# Shaping a nanobody against a bacterial GIY-YIG protein

The target is a bacterial GIY-YIG domain-containing protein: MKLMKIFYVYILASKKDGFLYTGLTSDLPKRIWEHKEGVAEGHTKSYSIKRLVYYEIHDTFEQAEIREKRIKRWRREWKDRLVEERNPEWNDLYSEICK

The starting nanobody, numbered sequentially along its chain: EVQLVESGGGVVQPGGSLRLSCAASGFTSGLAHVYWYRQAAGIERELIASIEIDGETEYVKSVKGRFTISRDNSENTMYLQMNSLRAEDTGLYYCAKLKPGGGYVPGIVSPDELYWGQGTLVTVSS

Predicted starting complex, target first:
């Protein structure tokens, strides 16, 4: 039996009206933990972009990469709508994914 | 409260056209993912078309080239333009929108994760 890997496209926020970050990972709990602990390098660390406000699942890296690049190019209003469709209160979803 | 109301159904001859509308209300922001389903008598509802926030569309093979999904976010209204209608297109047509929730698999959406309209009947007959 072939081991199936899943890929996550996710959005972090500093707060509802704050900075957003779009990312791709195969291990969502670990990646979000890295952001929250400040061990992730770069822009998200500098602006404390740590709240997981959106995620979606893909069964291939290629689909996830295409989706991530597409979302990264969206204007802010479209990213807000994507988050609010599933998470209208902008809750941090981290505890939900660690179950 | 979230409501979806379809309209524009009716009786039309084969080869004819209809334009369905779906008016949406009760959302805190504009429509993100919007779907059209149809249901023939004795059959489960089938997804026939979808439109994404950025306007990208997908269609099942049986309607591709004949049906066009579109929307007007300023009025929270979605449309399905149906051309070259056939008898097998007869059925109840529903619009649908994702409920709030956690993560999901794009393209594979459970009916339990959707808000539904009441449906609008399309009858294609001579």
């Amino acid at each position: 039996m072939k081991l199936m890997k899943i890929f996550y496209v996710y959005i972090l926020a500093s707060k509802k009206d704050g900075f957003l970050y779009t990312g791709l990972t195969s291990d969502l709990p670990k990646r979000i933990w890295e952001h929250k602990e400040g061990v992730a390098e770069g822009h998200t660390k500098s602006y404390s972009i740590k709240r997981l406000v959106y995620y979606e699942i893909h069964d291939t890296f290629e689909q996830a990469e295409i989706r991530e690049k597409r979302i990264k190019r969206w204007r802010r209003e479209w990213k807000d709508r994507l988050v609010e469709e599933r998470n209208p209160e902008w809750n941090d979803l981290y505890s939900e994914i660690c179950k | 409260e979230v409501q979806l109301v379809e309209s524009g159904g009716g009786v039309v001859q084969p080869g004819g056209s209809l334009r369905l509308s779906c008016a949406a209300s009760g959302f805190t922001s504009g429509l993100a993912h919007v779907y059209w389903y149809r249901q023939a008598a004795g059959i489960e509802r089938e997804l026939i078309a979808s439109i994404e926030i950025d306007g990208e569309t997908e269609y099942v093979k049986s309607v591709k080239g004949r049906f066009t999904i579109s929307r007007d976010n300023s009025e929270n209204t979605m449309y399905l333009q149906m051309n070259s209608l056939r008898a097998e297109d007869t059925g109840l047509y529903y619009c649908a929108k994702l409920k709030p929730g956690g993560g999901y698999v794009p393209g594979i959406v459970s009916p339990d994760e959707l808000y539904w309209g009441q449906g609008t009947l399309v009858t294609v007959s001579s």

All structures and binding effects here come from computation, not from experiment.

## 1. What happens with H to T at position 33, E to F at 56, Y to F at 104 and G to S at 107?

The mutant is predicted to bind more tightly and becomes the incumbent, the design on which further changes are made. In CDR1, T33 gives up histidine's hydrogen bonding to target E85. In CDR2, F56 still lies against target R70, but without a salt bridge.

In CDR3, F104 extends backbone pairing from target I57 to Y55, and S107 brushes target D59. That pairing may outweigh the lost polar contacts, but no single change can take the credit.

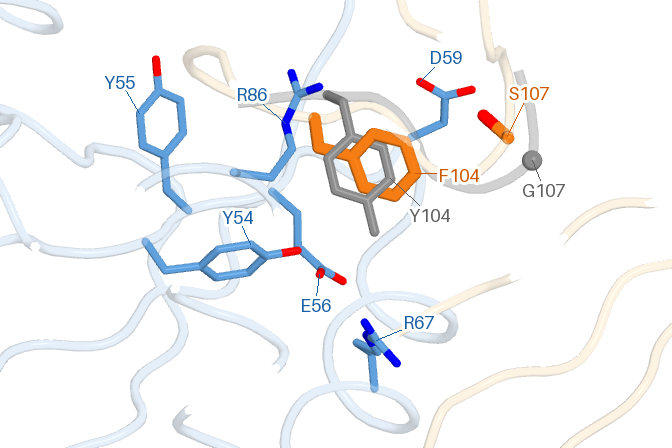
Y to F at position 104 and G to S at 107, with old side chains gray, new ones orange, and target residues including Y55, E56 and D59 blue. Dashes in these pictures mark polar contacts in a single prediction; only those that persist from model to model count as bonds in the text.

## 2. What about S to G at position 29, P to K at 100, F to V at 104 and E to R at 113?

Predicted binding is far weaker. No reliable bound structure emerges, so only the old contacts offer clues. Binder S29 hydrogen-bonds to target E84, while in CDR3, P100 rests on target P88 and F104 pairs with the target backbone. Binder E113 forms a salt bridge with target R86, which an arginine might instead repel.

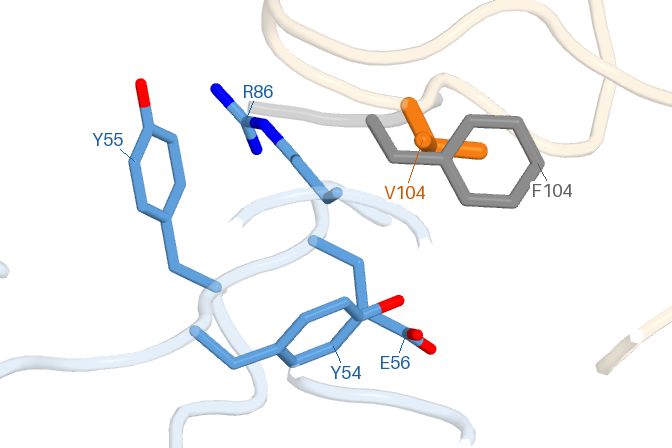
F to V at position 104, beside target Y54, Y55, E56 and R86.

## 3. How do G to S at position 30, A to K at 32, I to T at 53 and P to I at 100 fare?

They are predicted to be strongly deleterious, and the mutant cannot be placed with confidence. In the incumbent, I53 of CDR2 nestles among target W74, W78, R81 and L82, a largely hydrophobic patch that probably suits threonine poorly. The other changes, beside target R81, E85 and P88, could also contribute.

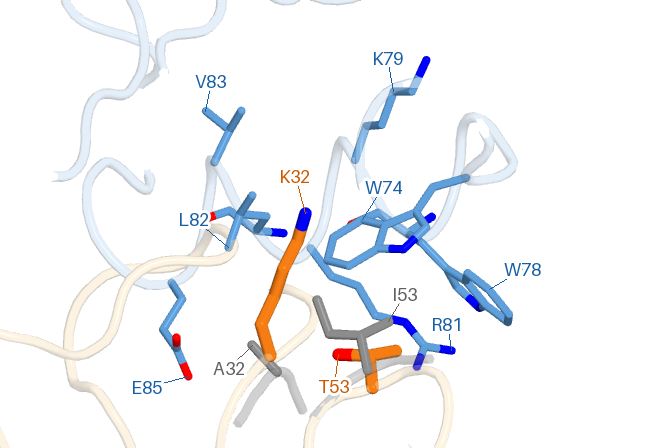
I to T at position 53 and A to K at 32, overlaid on the incumbent's pose near target W74, W78, L82 and E85.

## 4. What follows from G to R at position 30, E to S at 52, I to V at 53 and G to V at 101?

This mutant is predicted to bind much more weakly, with no dependable model of the complex. Serine cannot keep the salt bridges from binder E52 to target R67 and R70, and the new arginine would sit near target R81. Valine may also underfill the patch around binder position 53, or strain CDR3 where G101 bonds to the backbone of target R86.

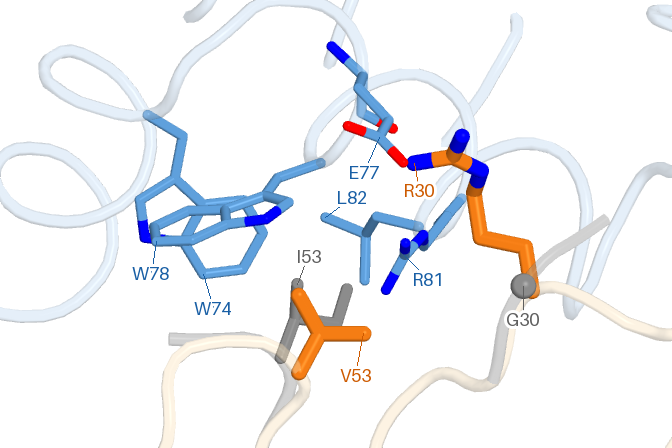
I to V at position 53 and G to R at 30, overlaid on the incumbent's pose near target W74, W78, R81 and L82.

## 5. What does T to P at position 33 do?

This change alone is predicted to be strongly deleterious, leaving the binding geometry uncertain. Binder T33 only grazes target E85, so that contact hardly explains the result. Proline lacks a backbone NH and restricts the chain, which may distort the end of CDR1.

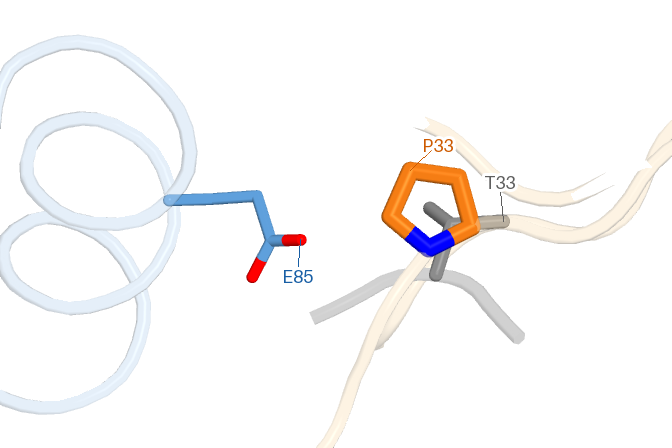
T to P at position 33, beside target E85.

## 6. What about D to E at position 54, L to F at 98, G to A at 101 and F to V at 104?

Binding is predicted to be far weaker, and no convincing complex results. Binder D54 forms a salt bridge with target R70 and hydrogen-bonds to W74, an arrangement that longer glutamate may upset. In CDR3, L98 and G101 both meet target R86 and may have little spare room. Valine at binder position 104 again accompanies a large loss, though it is not tested alone.

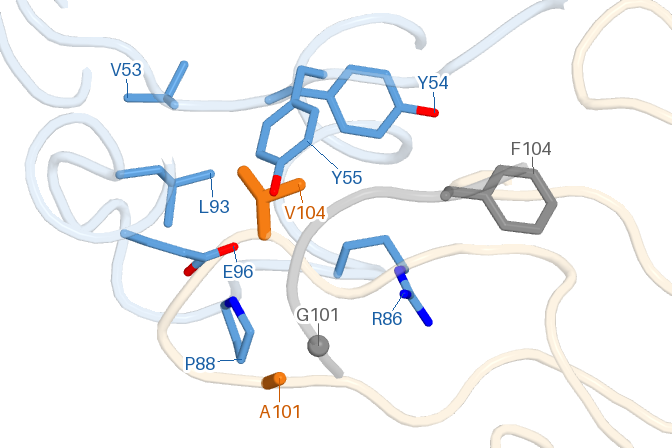
F to V at position 104 and G to A at 101, overlaid on the incumbent's pose near target Y54, Y55, R86 and P88.

## 7. How do V to I at position 105 and P to V at 106 fare?

The pair is predicted to be beneficial, and both changes join the incumbent. Binder I105 stays against target I57. V106 keeps proline's contacts with target E56 and H58 and adds a backbone hydrogen bond to I57, plausibly because valine has the NH that proline lacks. Binder S107 now hydrogen-bonds to target D59, although binder E52 loses its salt bridge to target R70.

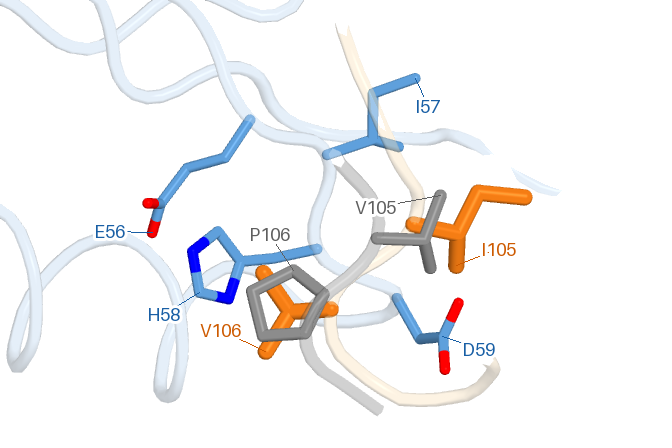
P to V at position 106 and V to I at 105, along target E56, I57, H58 and D59.

## 8. What comes of G to R at position 102 and I to L at 105?

Together they are predicted to be neutral, so the incumbent stays. Binder R102 keeps the backbone hydrogen bond to target R86 and adds a salt bridge to E96, while binder L105 reaches target H58 as well as I57. However, the incumbent's contact between F104 and target Y54 disappears, perhaps cancelling the gains.

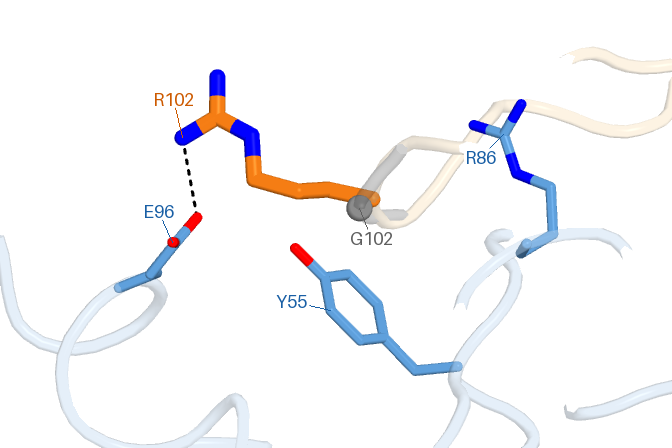
G to R at position 102, with target Y55, R86 and E96.

## 9. What about L to Y at position 31 and S to N at 107?

The mutant is predicted to bind far more weakly. The backbone hydrogen bond from binder L31 to target R81 gives way to glancing contacts, and N107 loses serine's hydrogen bond to target D59. Binder A32 and I53 also part from target E85 and L82, respectively, suggesting that the disturbance spreads through CDR1 and CDR2.

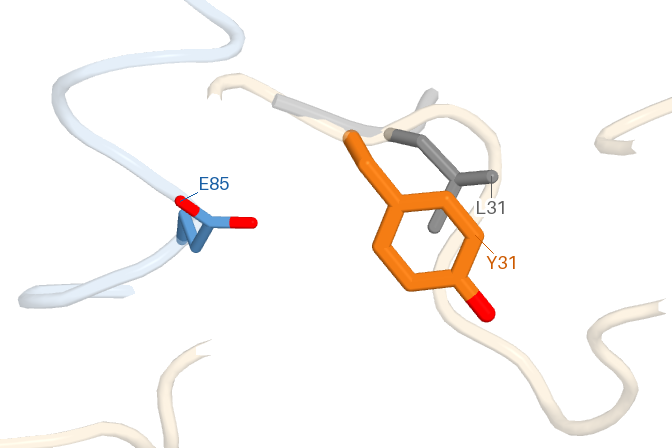
L to Y at position 31, near target E85.

## 10. What does V to S at position 106 do?

It is predicted to be strongly deleterious. Valine lies against target E56 and H58 and pairs with the I57 backbone, whereas serine merely skims I57. Binder F104 and I53 also lose contact with target Y54 and L82, respectively. Serine has a backbone NH too, so the pairing probably also needs valine's nonpolar bulk and preference for an extended chain.

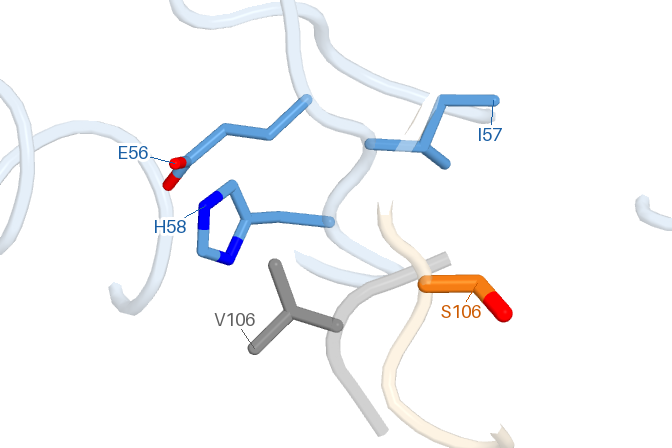
V to S at position 106, beside target E56, I57 and H58.

## 11. How does V to I at position 109 fare?

The mutant is predicted to bind more tightly and becomes the incumbent. Neither side chain at this CDR3 position makes lasting contact with the target, so the contacts do not explain the gain. Better packing within the nanobody is one possibility.

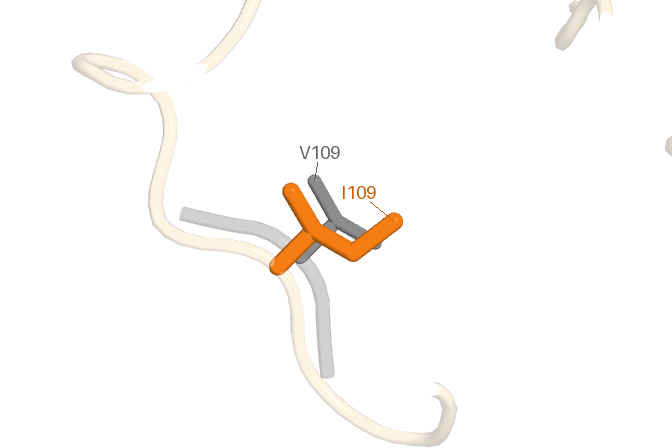
V to I at position 109, with no target residue close enough to draw.

## 12. What happens with T to N at position 33 and G to I at 103?

Much weaker binding is predicted. Binder N33 gains hydrogen bonding to target E85, but I103 loses glycine's backbone bonds to target Y55 and E96. Binder L31 also loses its bond to target R81, and F104 its packing on target Y54. CDR3 may need glycine's small size or flexibility here, a need that new contacts with target R70 and R86 apparently cannot offset.

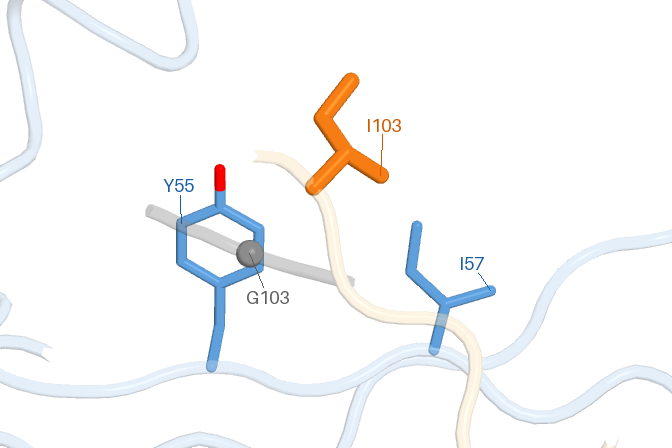
G to I at position 103, near target Y55 and I57.

## 13. What about G to A at position 30, I to T at 53, L to Y at 98 and G to D at 101?

The combination is predicted to be strongly deleterious and yields no trustworthy bound structure. Threonine again replaces the isoleucine facing target W74 and W78. Larger side chains at binder positions 30, 98 and 101 might also crowd target R81, E85 and R86, and these effects cannot be separated.

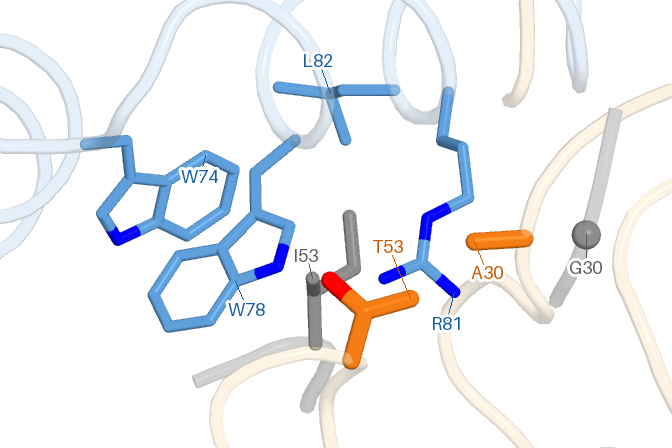
I to T at position 53 and G to A at 30, overlaid on the incumbent's pose near target W74, W78, R81 and L82.

## 14. How do S to Q at position 29 and G to D at 30 fare?

This mutant is predicted to bind far more weakly. Binder Q29 preserves the hydrogen bond to target E84, and D30 turns a faint contact with target R81 into a salt bridge. Yet binder L31 loses its backbone bond to that arginine, and L98 leaves target E85. Replacing glycine may reshape CDR1 at a cost greater than the charge pair repays.

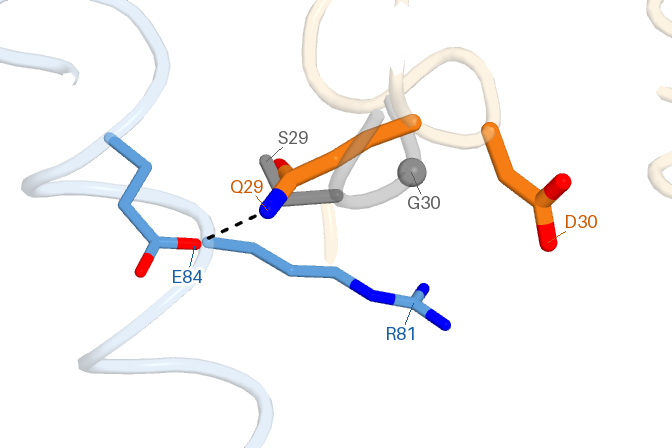
S to Q at position 29 and G to D at 30, with target R81 and E84.

## 15. What does S to G at position 107 do?

Restoring the starting residue is predicted to be deleterious. Serine hydrogen-bonds to target D59, while glycine makes no persistent contact. Because this change comes alone, it supports a useful role for the serine hydroxyl.

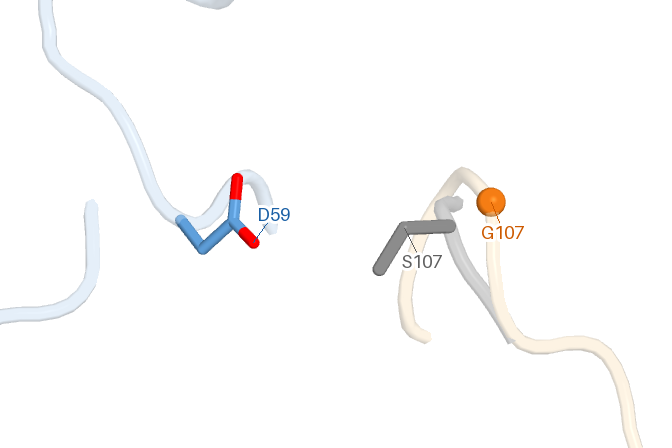
S to G at position 107, beside target D59.

## 16. What comes of L to Q at position 31?

Predicted binding is weaker. Binder Q31 hydrogen-bonds to and leans on target R81, which leucine engages through its backbone. Around target E85, binder T33 gains hydrogen bonding, but A32 and L98 lose their packing and K97 its salt bridge. That exchange appears unfavorable.

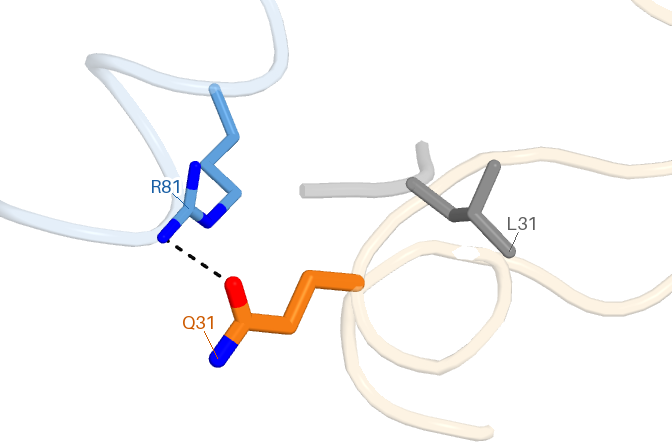
L to Q at position 31, beside target R81.

## What does this target want from a binder?

The best design is mutant 11, which carries the changes of mutants 1 and 7 along with its own and is predicted to bind far more tightly than the starting nanobody.

Its sequence: EVQLVESGGGVVQPGGSLRLSCAASGFTSGLATVYWYRQAAGIERELIASIEIDGFTEYVKSVKGRFTISRDNSENTMYLQMNSLRAEDTGLYYCAKLKPGGGFIVSIISPDELYWGQGTLVTVSS

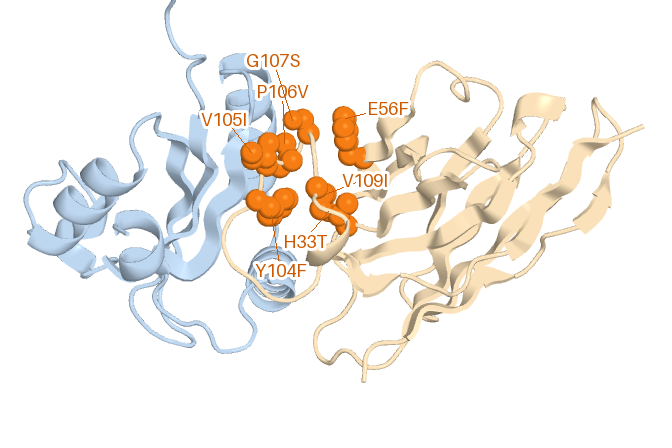
The final complex, with the target pale blue, the binder pale orange and side chains that differ from the start as orange spheres.

The predictions favor a CDR3 that runs along the target strand around Y55 and I57, with glycine at 103, phenylalanine at 104 and an aliphatic residue at 105. Single changes give the clearest support to valine at 106, serine at 107 facing target D59, and isoleucine at 109, away from the interface.

Elsewhere, the evidence comes mostly from combined changes. It favors keeping hydrophobic binder I53 against target W74 and W78, acidic binder E52 and D54 opposite target R67 and R70, and binder L98, G101 and E113 around target R86. In CDR1, the predictions prefer glycine at 30 and leucine at 31.

They argue against proline at binder position 33, small polar residues at 53 or 106, and added bulk at 30, 101 or 103. In these models, a new salt bridge or hydrogen bond is no assurance of a gain when existing packing or backbone bonding is lost along the way.